Side chains at the interface of a minibinder and an Amycolatopsis lipoprotein

The target is a predicted lipoprotein with a conserved Yx(FWY)xxD motif from Amycolatopsis xylanica, or possibly one domain of it: MWWRGDDPVAPIVVGGRAVQAPVTEQLSATPQVPPPAAKPAPSAPARIAAVRLPTLGNAVVDGDGAVLYRYDRDSARPSMSACVDACTRTWPPVLTAGTPVAVGIDPRLVGTIPRADGTWQVTLGGWPLYRNATASPGKWTGQGVSLTWFAVGPDGSENLNGLPASPTG

The starting design is an 85-residue minibinder: NIDLDELLANPDLYKDSSIPKLEEVYEAIRLEYLYYTKKMKELEALGEKNVKENPSYRKYYKRHRRLGALGIHIKAQIHAKKAAQ

A model of the two together, with the target as the first chain:
């Protein structure tokens, strides 16, 4: 279950969305608590798995079977996400609590990067990973979107299959 | 700068070009691809029952598909050159 992006403020809102990266407060023990996060904070390690799908071929999915994507505007070396704010409503980052669990993927290729909101995003081959907000298991509706979003292979490389006639399933 | 109709007719036109040139070509394709994405979404937003039967939509869809395939072709050339470096 993912957050609806920039959800409107909860009943207790402090200054919109930008406040809640883990802050080091030297002056007060009172936490700078944001409204309920736009995304549920993960309580367990993310799960990712290499799979082979019809038409799309070698891909990586999350624990729910949703195809995962990388973004051309990101960087793998160094690992950096360029998808912030409204971008994350369409492309929710794959978040983890602790070391991700990887199946069929070399664990040395799996990493994490911090996001400004204090969450940790899974990377593969250095590339930050995302869901597409319209995801359904076994579908790849995010494939080739804007010609900047592509599914990933088990090493984090771009999967160029399933285009331009992106199958619905 | 980049003549996309010429490139659609000859997808290998830039195959021997530098990686920065190929990336410039890819960006030109991407911008045109997004233009047709926008045109199709505008028609979809009008709420027509069978928007995919709309002649303008079908024309945009056909070109959108060709540009997408062209983009993948250029991206594959970029990947191949990077692997050979």

The site on the target is mostly loop, taking in D72, the segment from Q143 to T148 and the stretch from E158 to G169, along with F150 on a strand. The binder faces it with its second and third helices. All structures and changes in binding here come from computer prediction, with nothing measured in a laboratory. Each variant is made from the best design so far, the incumbent, and compared with it.

Binder A69, on the third helix, has no steady contact with the target. Does A69I compromise recognition? No, predicted recognition improves, and the variant becomes the incumbent. The isoleucine only grazes target L163, while binder R65 gains a hydrogen bond to that residue's backbone. Extra hydrophobic bulk may help, but so faint a contact explains little.

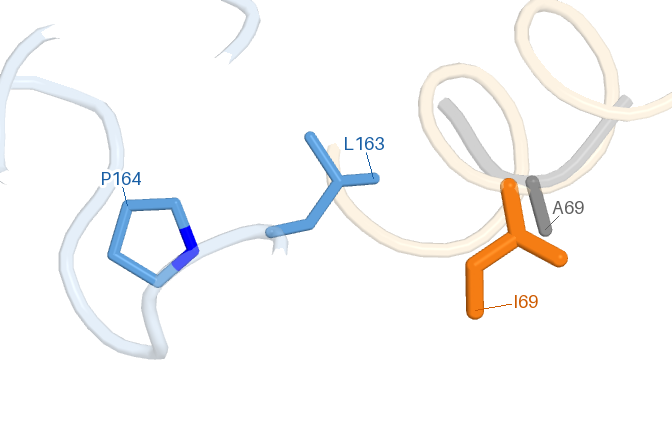
A69I near target L163 and P164, with the old side chain gray, the new one orange and target residues blue. Throughout, dashed lines are the polar contacts of just the one model drawn; only those that persist from model to model count as bonds in the text.

Binder R65 now hydrogen-bonds to the backbone of target L163 and P164. Would the R65T variant bind better or worse? Neither; the prediction is about the same, and the incumbent stays. The binder shifts, T65 rests against target P164, and binder Y61 leaves target A165. The arginine's hydrogen bonds appear dispensable.

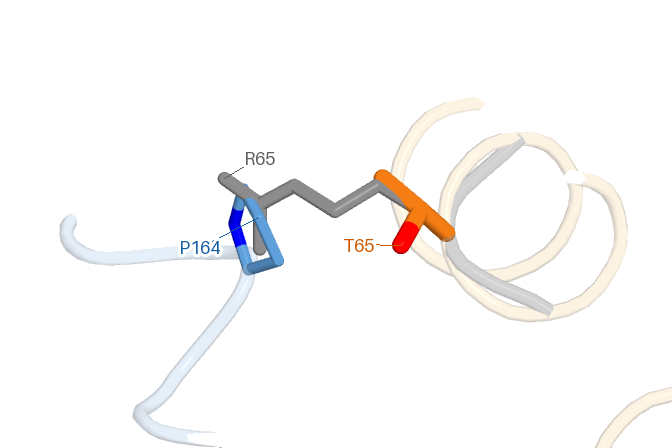
R65T beside target P164, with the old binder overlaid on the new pose.

Binder Y26, on the second helix, packs against target L147 and hydrogen-bonds to its backbone. Say we engineer Y26E: gain, loss or no real change? A predicted loss. The glutamate gives up those contacts and lies near target D72. Losing a ring against leucine and bringing negative charges together probably both cost something.

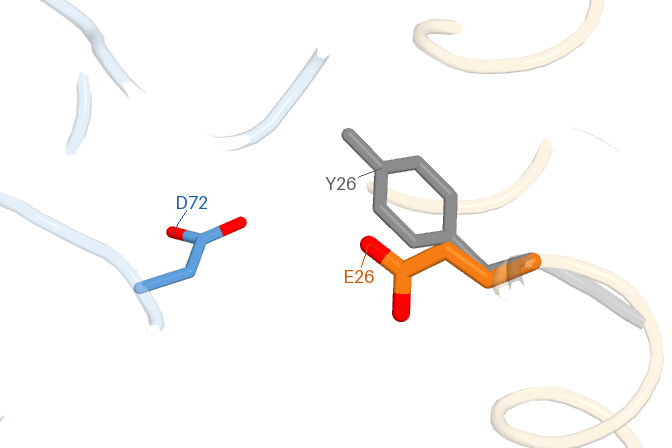
Y26E and target D72, with the old binder overlaid on the new pose.

Binder E27 brushes target R73, while binder R30 lies near that same positive charge and packs on target L147. Does E27K/R30N compromise recognition? Yes, predicted recognition suffers badly. The pose shifts, K27 finds no steady partner, and N30 only skims the target. Asparagine may be too short to pack here, and lysine may be unwelcome near R73, but the effects cannot be separated.

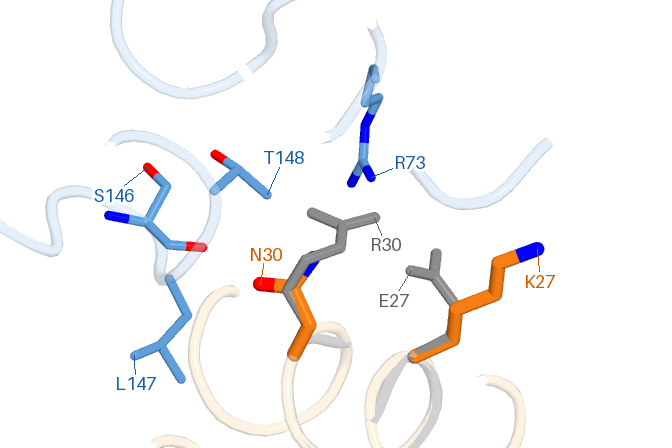
E27K/R30N with target R73, S146, L147 and T148, the old binder overlaid on the new pose.

On the binder's third helix, H64 lightly touches target P167, and G68 just reaches target L147 and L163. Would H64Y/G68Y bind better or worse? Better, by prediction, and both replacements are carried forward. Y64 packs on target P164 and P167 and hydrogen-bonds to the backbone of A165, while Y68 lies against target G144, L147, L163 and P164. Binder M40 also gains contact with target P167. Aromatic rings sit well against proline and leucine, so the pair probably fills space that was poorly used.

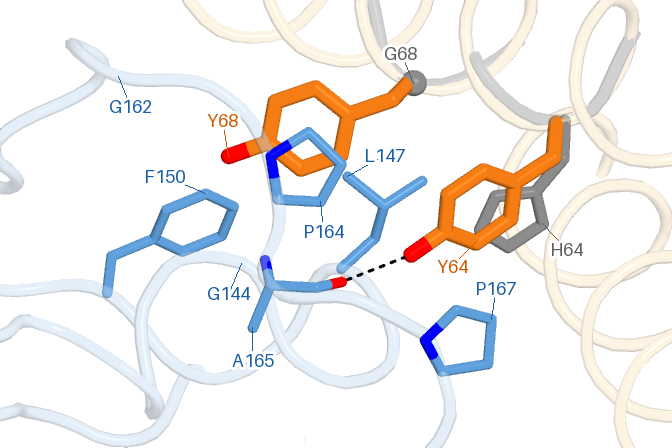
H64Y/G68Y among target G144, L147, P164, A165 and P167, with the old binder overlaid on the new pose.

On the second helix, binder Y33 packs on target S146 and L147, and binder E44 grazes target P167 and T168. Say we introduce Y33F/E44S: gain, loss or no real change? A predicted gain, giving a new incumbent. F33 keeps the tyrosine's packing, S44 settles against target T168, and binder Y57 now hydrogen-bonds to target S166 and T168. A smaller, uncharged residue at 44 may let this loop approach, though neither replacement can be credited alone.

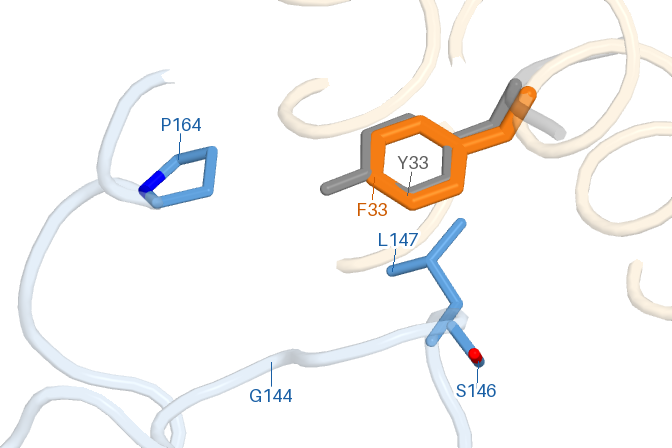
Y33F with target G144, S146, L147 and P164.

Binder Y64 holds target P164, A165 and P167, whereas binder I69 now has no steady contact. Does Y64A/I69Y compromise recognition? Yes, the model predicts that it does. Y69 packs on target L163 and hydrogen-bonds to the backbone of P164, but A64 hardly reaches P167. The pose shifts, and binder M40, S44 and Y57 lose contacts along that loop. A ring at 69 apparently cannot stand in for the one at 64.

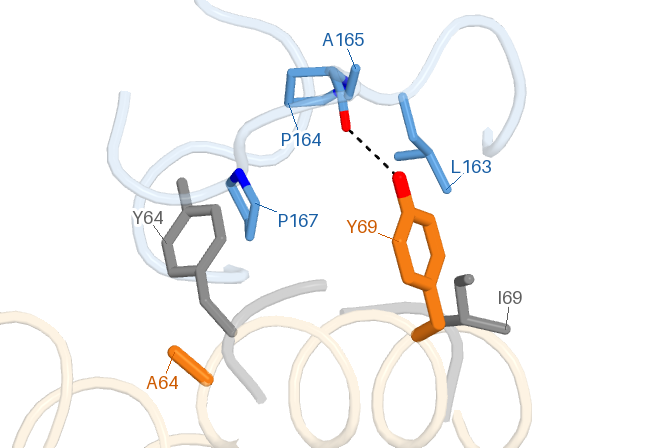
Y64A/I69Y with target L163, P164, A165 and P167.

Binder T37 and M40 both pack on target P167. Would T37K/M40V bind better or worse? Much worse, in the prediction. K37 hydrogen-bonds to target S146 and the backbone of G169, but V40 has no steady contact. The binder shifts, and its R30 trades packing on target L147 and T148 for a salt bridge with D72. The new polar contacts seem a poor exchange for the original packing.

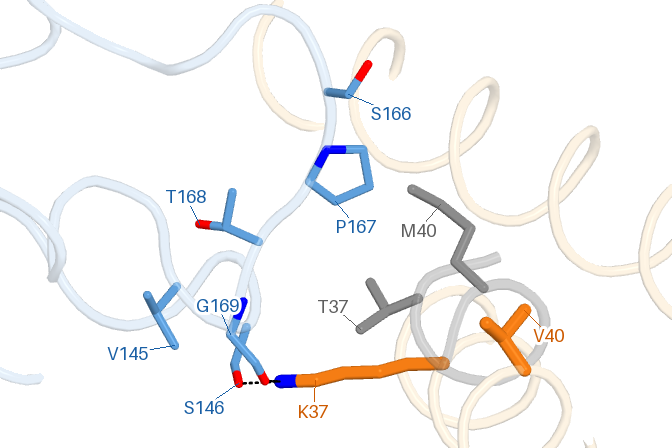
T37K/M40V with target S146, S166, P167, T168 and G169.

Binder K75, on the third helix, forms salt bridges with target D72 and E158 and packs on F150, E158 and L160. Say we try K75W: gain, loss or no real change? A large predicted loss. The model cannot place the binder with confidence, so there are no new contacts to read. Tryptophan is bulky and uncharged, presumably a poor match for the acidic pair.

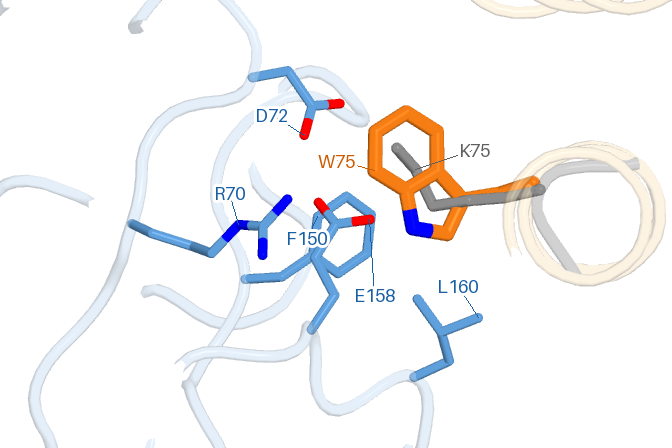
K75W, laid onto the earlier design's pose, with target D72, F150, E158 and L160.

Binder Y26 still packs on target L147 and hydrogen-bonds to its backbone, and binder A76 grazes target L160. Does Y26F/A76L compromise recognition? No, predicted recognition is essentially unaffected, and the incumbent stays. F26 keeps the packing without the hydrogen bond. L76 packs on target L160, but binder H79 loses its own contact there. The ring at 26 may matter more than its hydroxyl, unless L76 masks a loss.

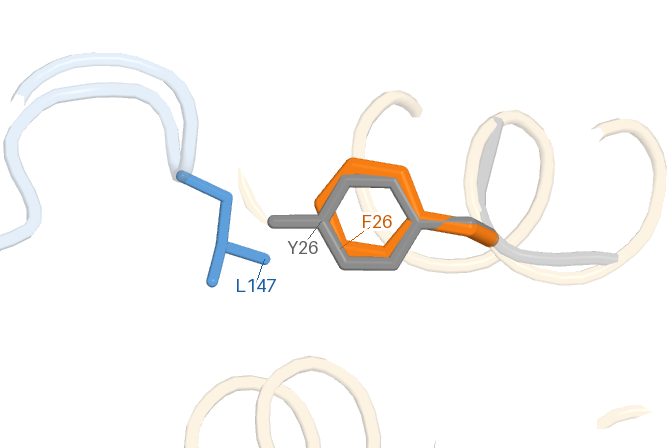
Y26F against target L147, with the old binder overlaid on the new pose.

Binder L34 packs on target S146, and K52, in a binder loop, hydrogen-bonds to the backbone of target G169. Would L34R/K52R bind better or worse? Far worse, the model predicts. R34 lies near target R73, R52 has no steady contact, and binder Y57 loses its bond to target S166. Repulsion between the arginines is a plausible cause, as is a looser hold on the target's tail.

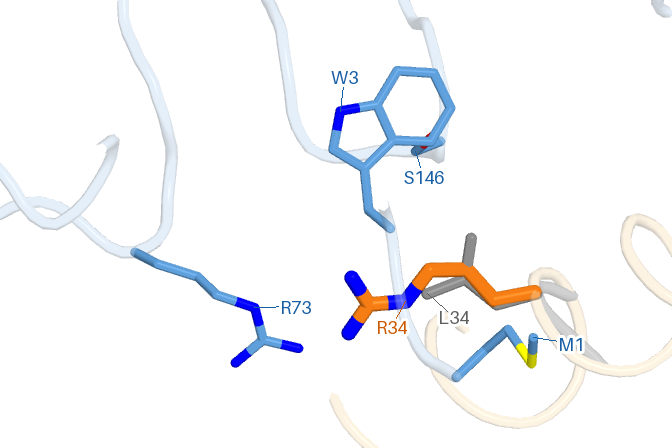
L34R with target M1, W3, R73 and S146, the old binder overlaid on the new pose.

Binder F33 packs on target S146 and L147, and binder Y57 hydrogen-bonds to target S166 and T168. Say we make F33I/Y57F: gain, loss or no real change? A predicted loss. I33 retains only L147, and F57, lacking the hydroxyl, has no steady contact. The pose shifts, and binder S44 and Y64 lose contacts with the target's tail. Either the missing ring or the missing hydroxyl could be responsible.

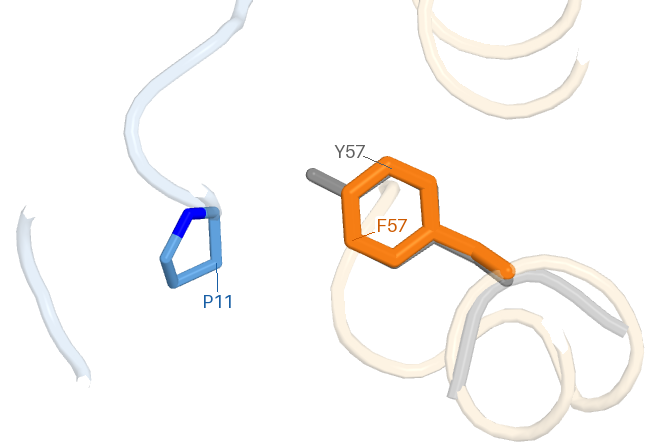
Y57F and target P11, with the old binder overlaid on the new pose.

The incumbent's F33 lies against target S146 and L147. Does F33H, on its own, compromise recognition? Yes, and the predicted damage is large. H33 keeps L147 but loses S146, and binder L34, S44 and Y57 also lose contacts. This position seems to want a full-sized hydrophobic ring, which the smaller, more polar histidine does not supply.

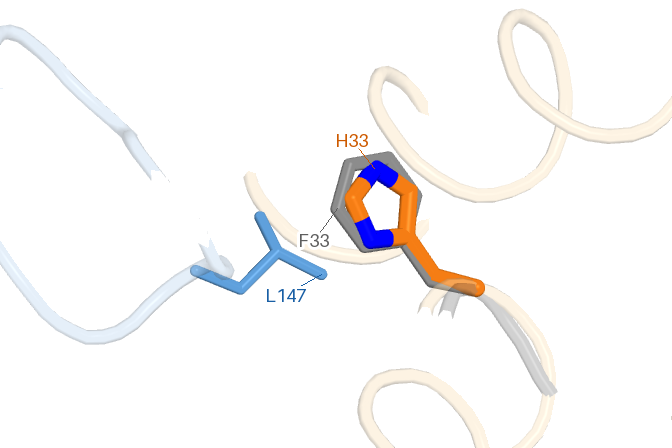
F33H against target L147, with the old binder overlaid on the new pose.

Binder R30 packs on target L147 and T148. Would R30W bind better or worse? The prediction is far worse. W30 packs on target R73 and T148, but the pose shifts and binder Y26, L34 and M40 lose packing. Together with the asparagine variant, this suggests that a long, flexible side chain fits here better than a short or a broad one.

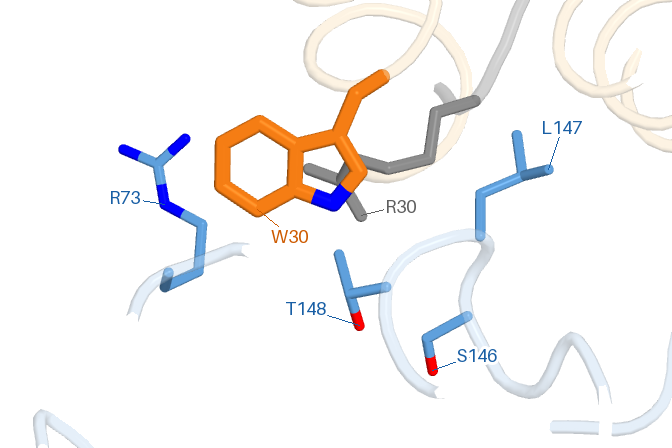
R30W with target R73, S146, L147 and T148.

Binder K75 bridges target D72 and E158 while lying against F150 and L160. Say we substitute K75R: gain, loss or no real change? A predicted loss. Arginine keeps the salt bridges and the packing, but it comes near target R70, and binder H79 loses contact with target L160. Positive charge alone seems insufficient, perhaps because the larger head group reaches toward a like charge.

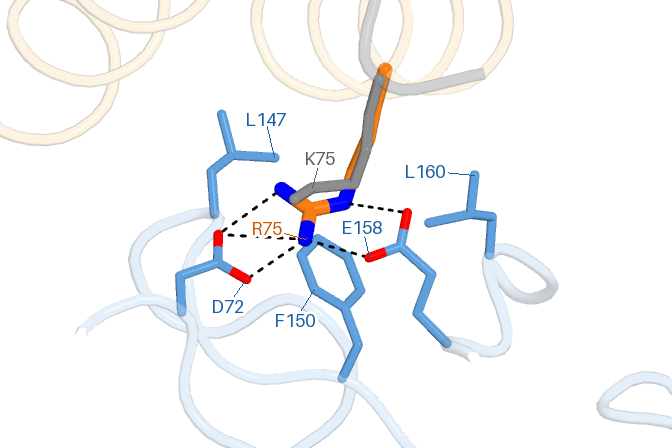
K75R with target D72, L147, F150, E158 and L160.

The same binder lysine has both acidic partners and hydrophobic ones, target F150 and L160. Does K75F compromise recognition? Yes, severely, according to the model, which finds no reliable placement for the binder. A ring might suit the hydrophobic neighbors, but it offers the acids nothing. The replacements at 75 together suggest a need for both lysine's charge and its slim shape.

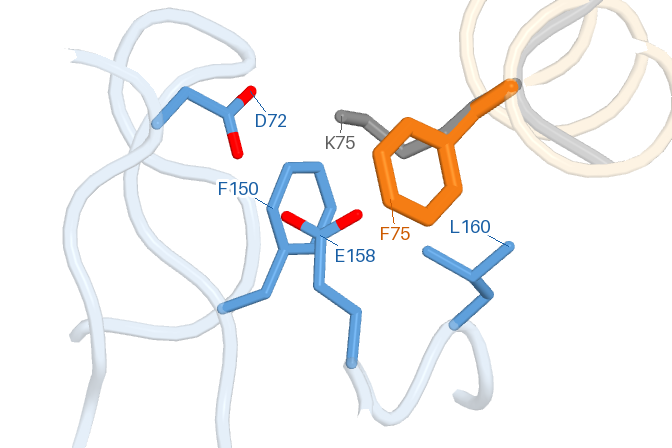
K75F, laid onto the earlier design's pose, with target D72, F150, E158 and L160.

Binder Y57 hydrogen-bonds to target S166 and T168, and binder Y68 packs on target G144, L147 and P164. Would Y57H/Y68Q bind better or worse? Worse, as predicted by the model. H57 makes no steady contact. Q68 packs on target L163 and hydrogen-bonds to the backbone of P164, but gives up the ring's contacts, and binder Y64 loses part of its hold. Tyrosine's reach at 57 and its breadth at 68 may both matter, though neither is tested alone.

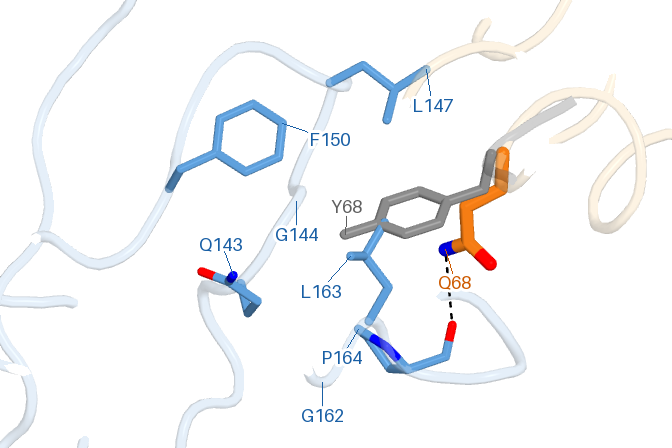
Y68Q among target G144, L147, F150, L163 and P164.

The best design overall carries Y33F/E44S/H64Y/G68Y/A69I. It is predicted to bind far better than the starting design, and its interface is modelled with confidence: NIDLDELLANPDLYKDSSIPKLEEVYEAIRLEFLYYTKKMKELSALGEKNVKENPSYRKYYKRYRRLYILGIHIKAQIHAKKAAQ

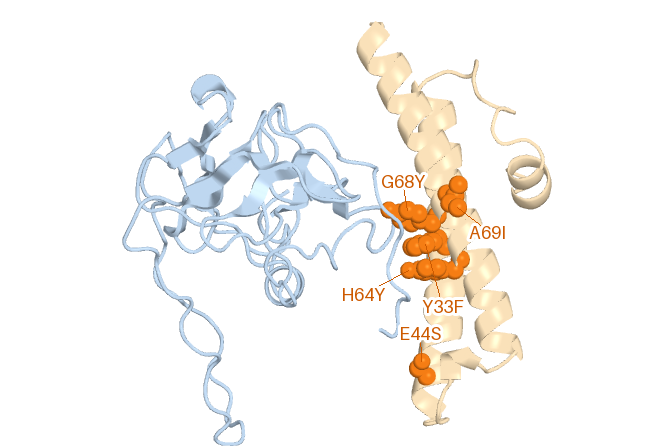
The final complex, with the target pale blue, the binder pale orange and side chains that differ from the start shown as orange spheres.

What does this target want from a binder? At its acidic pair, D72 and E158, the predictions favor lysine at binder position 75, with binder I72 and H79 packing nearby on target L160. Around target S146 and L147, they favor aromatic rings at binder 26 and 33, the long arm of R30, and leucine at 34. Along the target's tail, from P164 to G169, they favor tyrosines at binder 57, 64 and 68, supported by T37, M40, a small S44 and K52, although this evidence comes from paired replacements. Isoleucine is favored over alanine at binder 69 for unclear reasons, while 65 and 76 appear tolerant.

The predictions argue against rings or arginine at binder 75, tryptophan at 30 and histidine at 33. They also disfavor bringing an acid toward target D72 or a new positive charge toward target R70 or R73, and giving up established packing for new hydrogen bonds.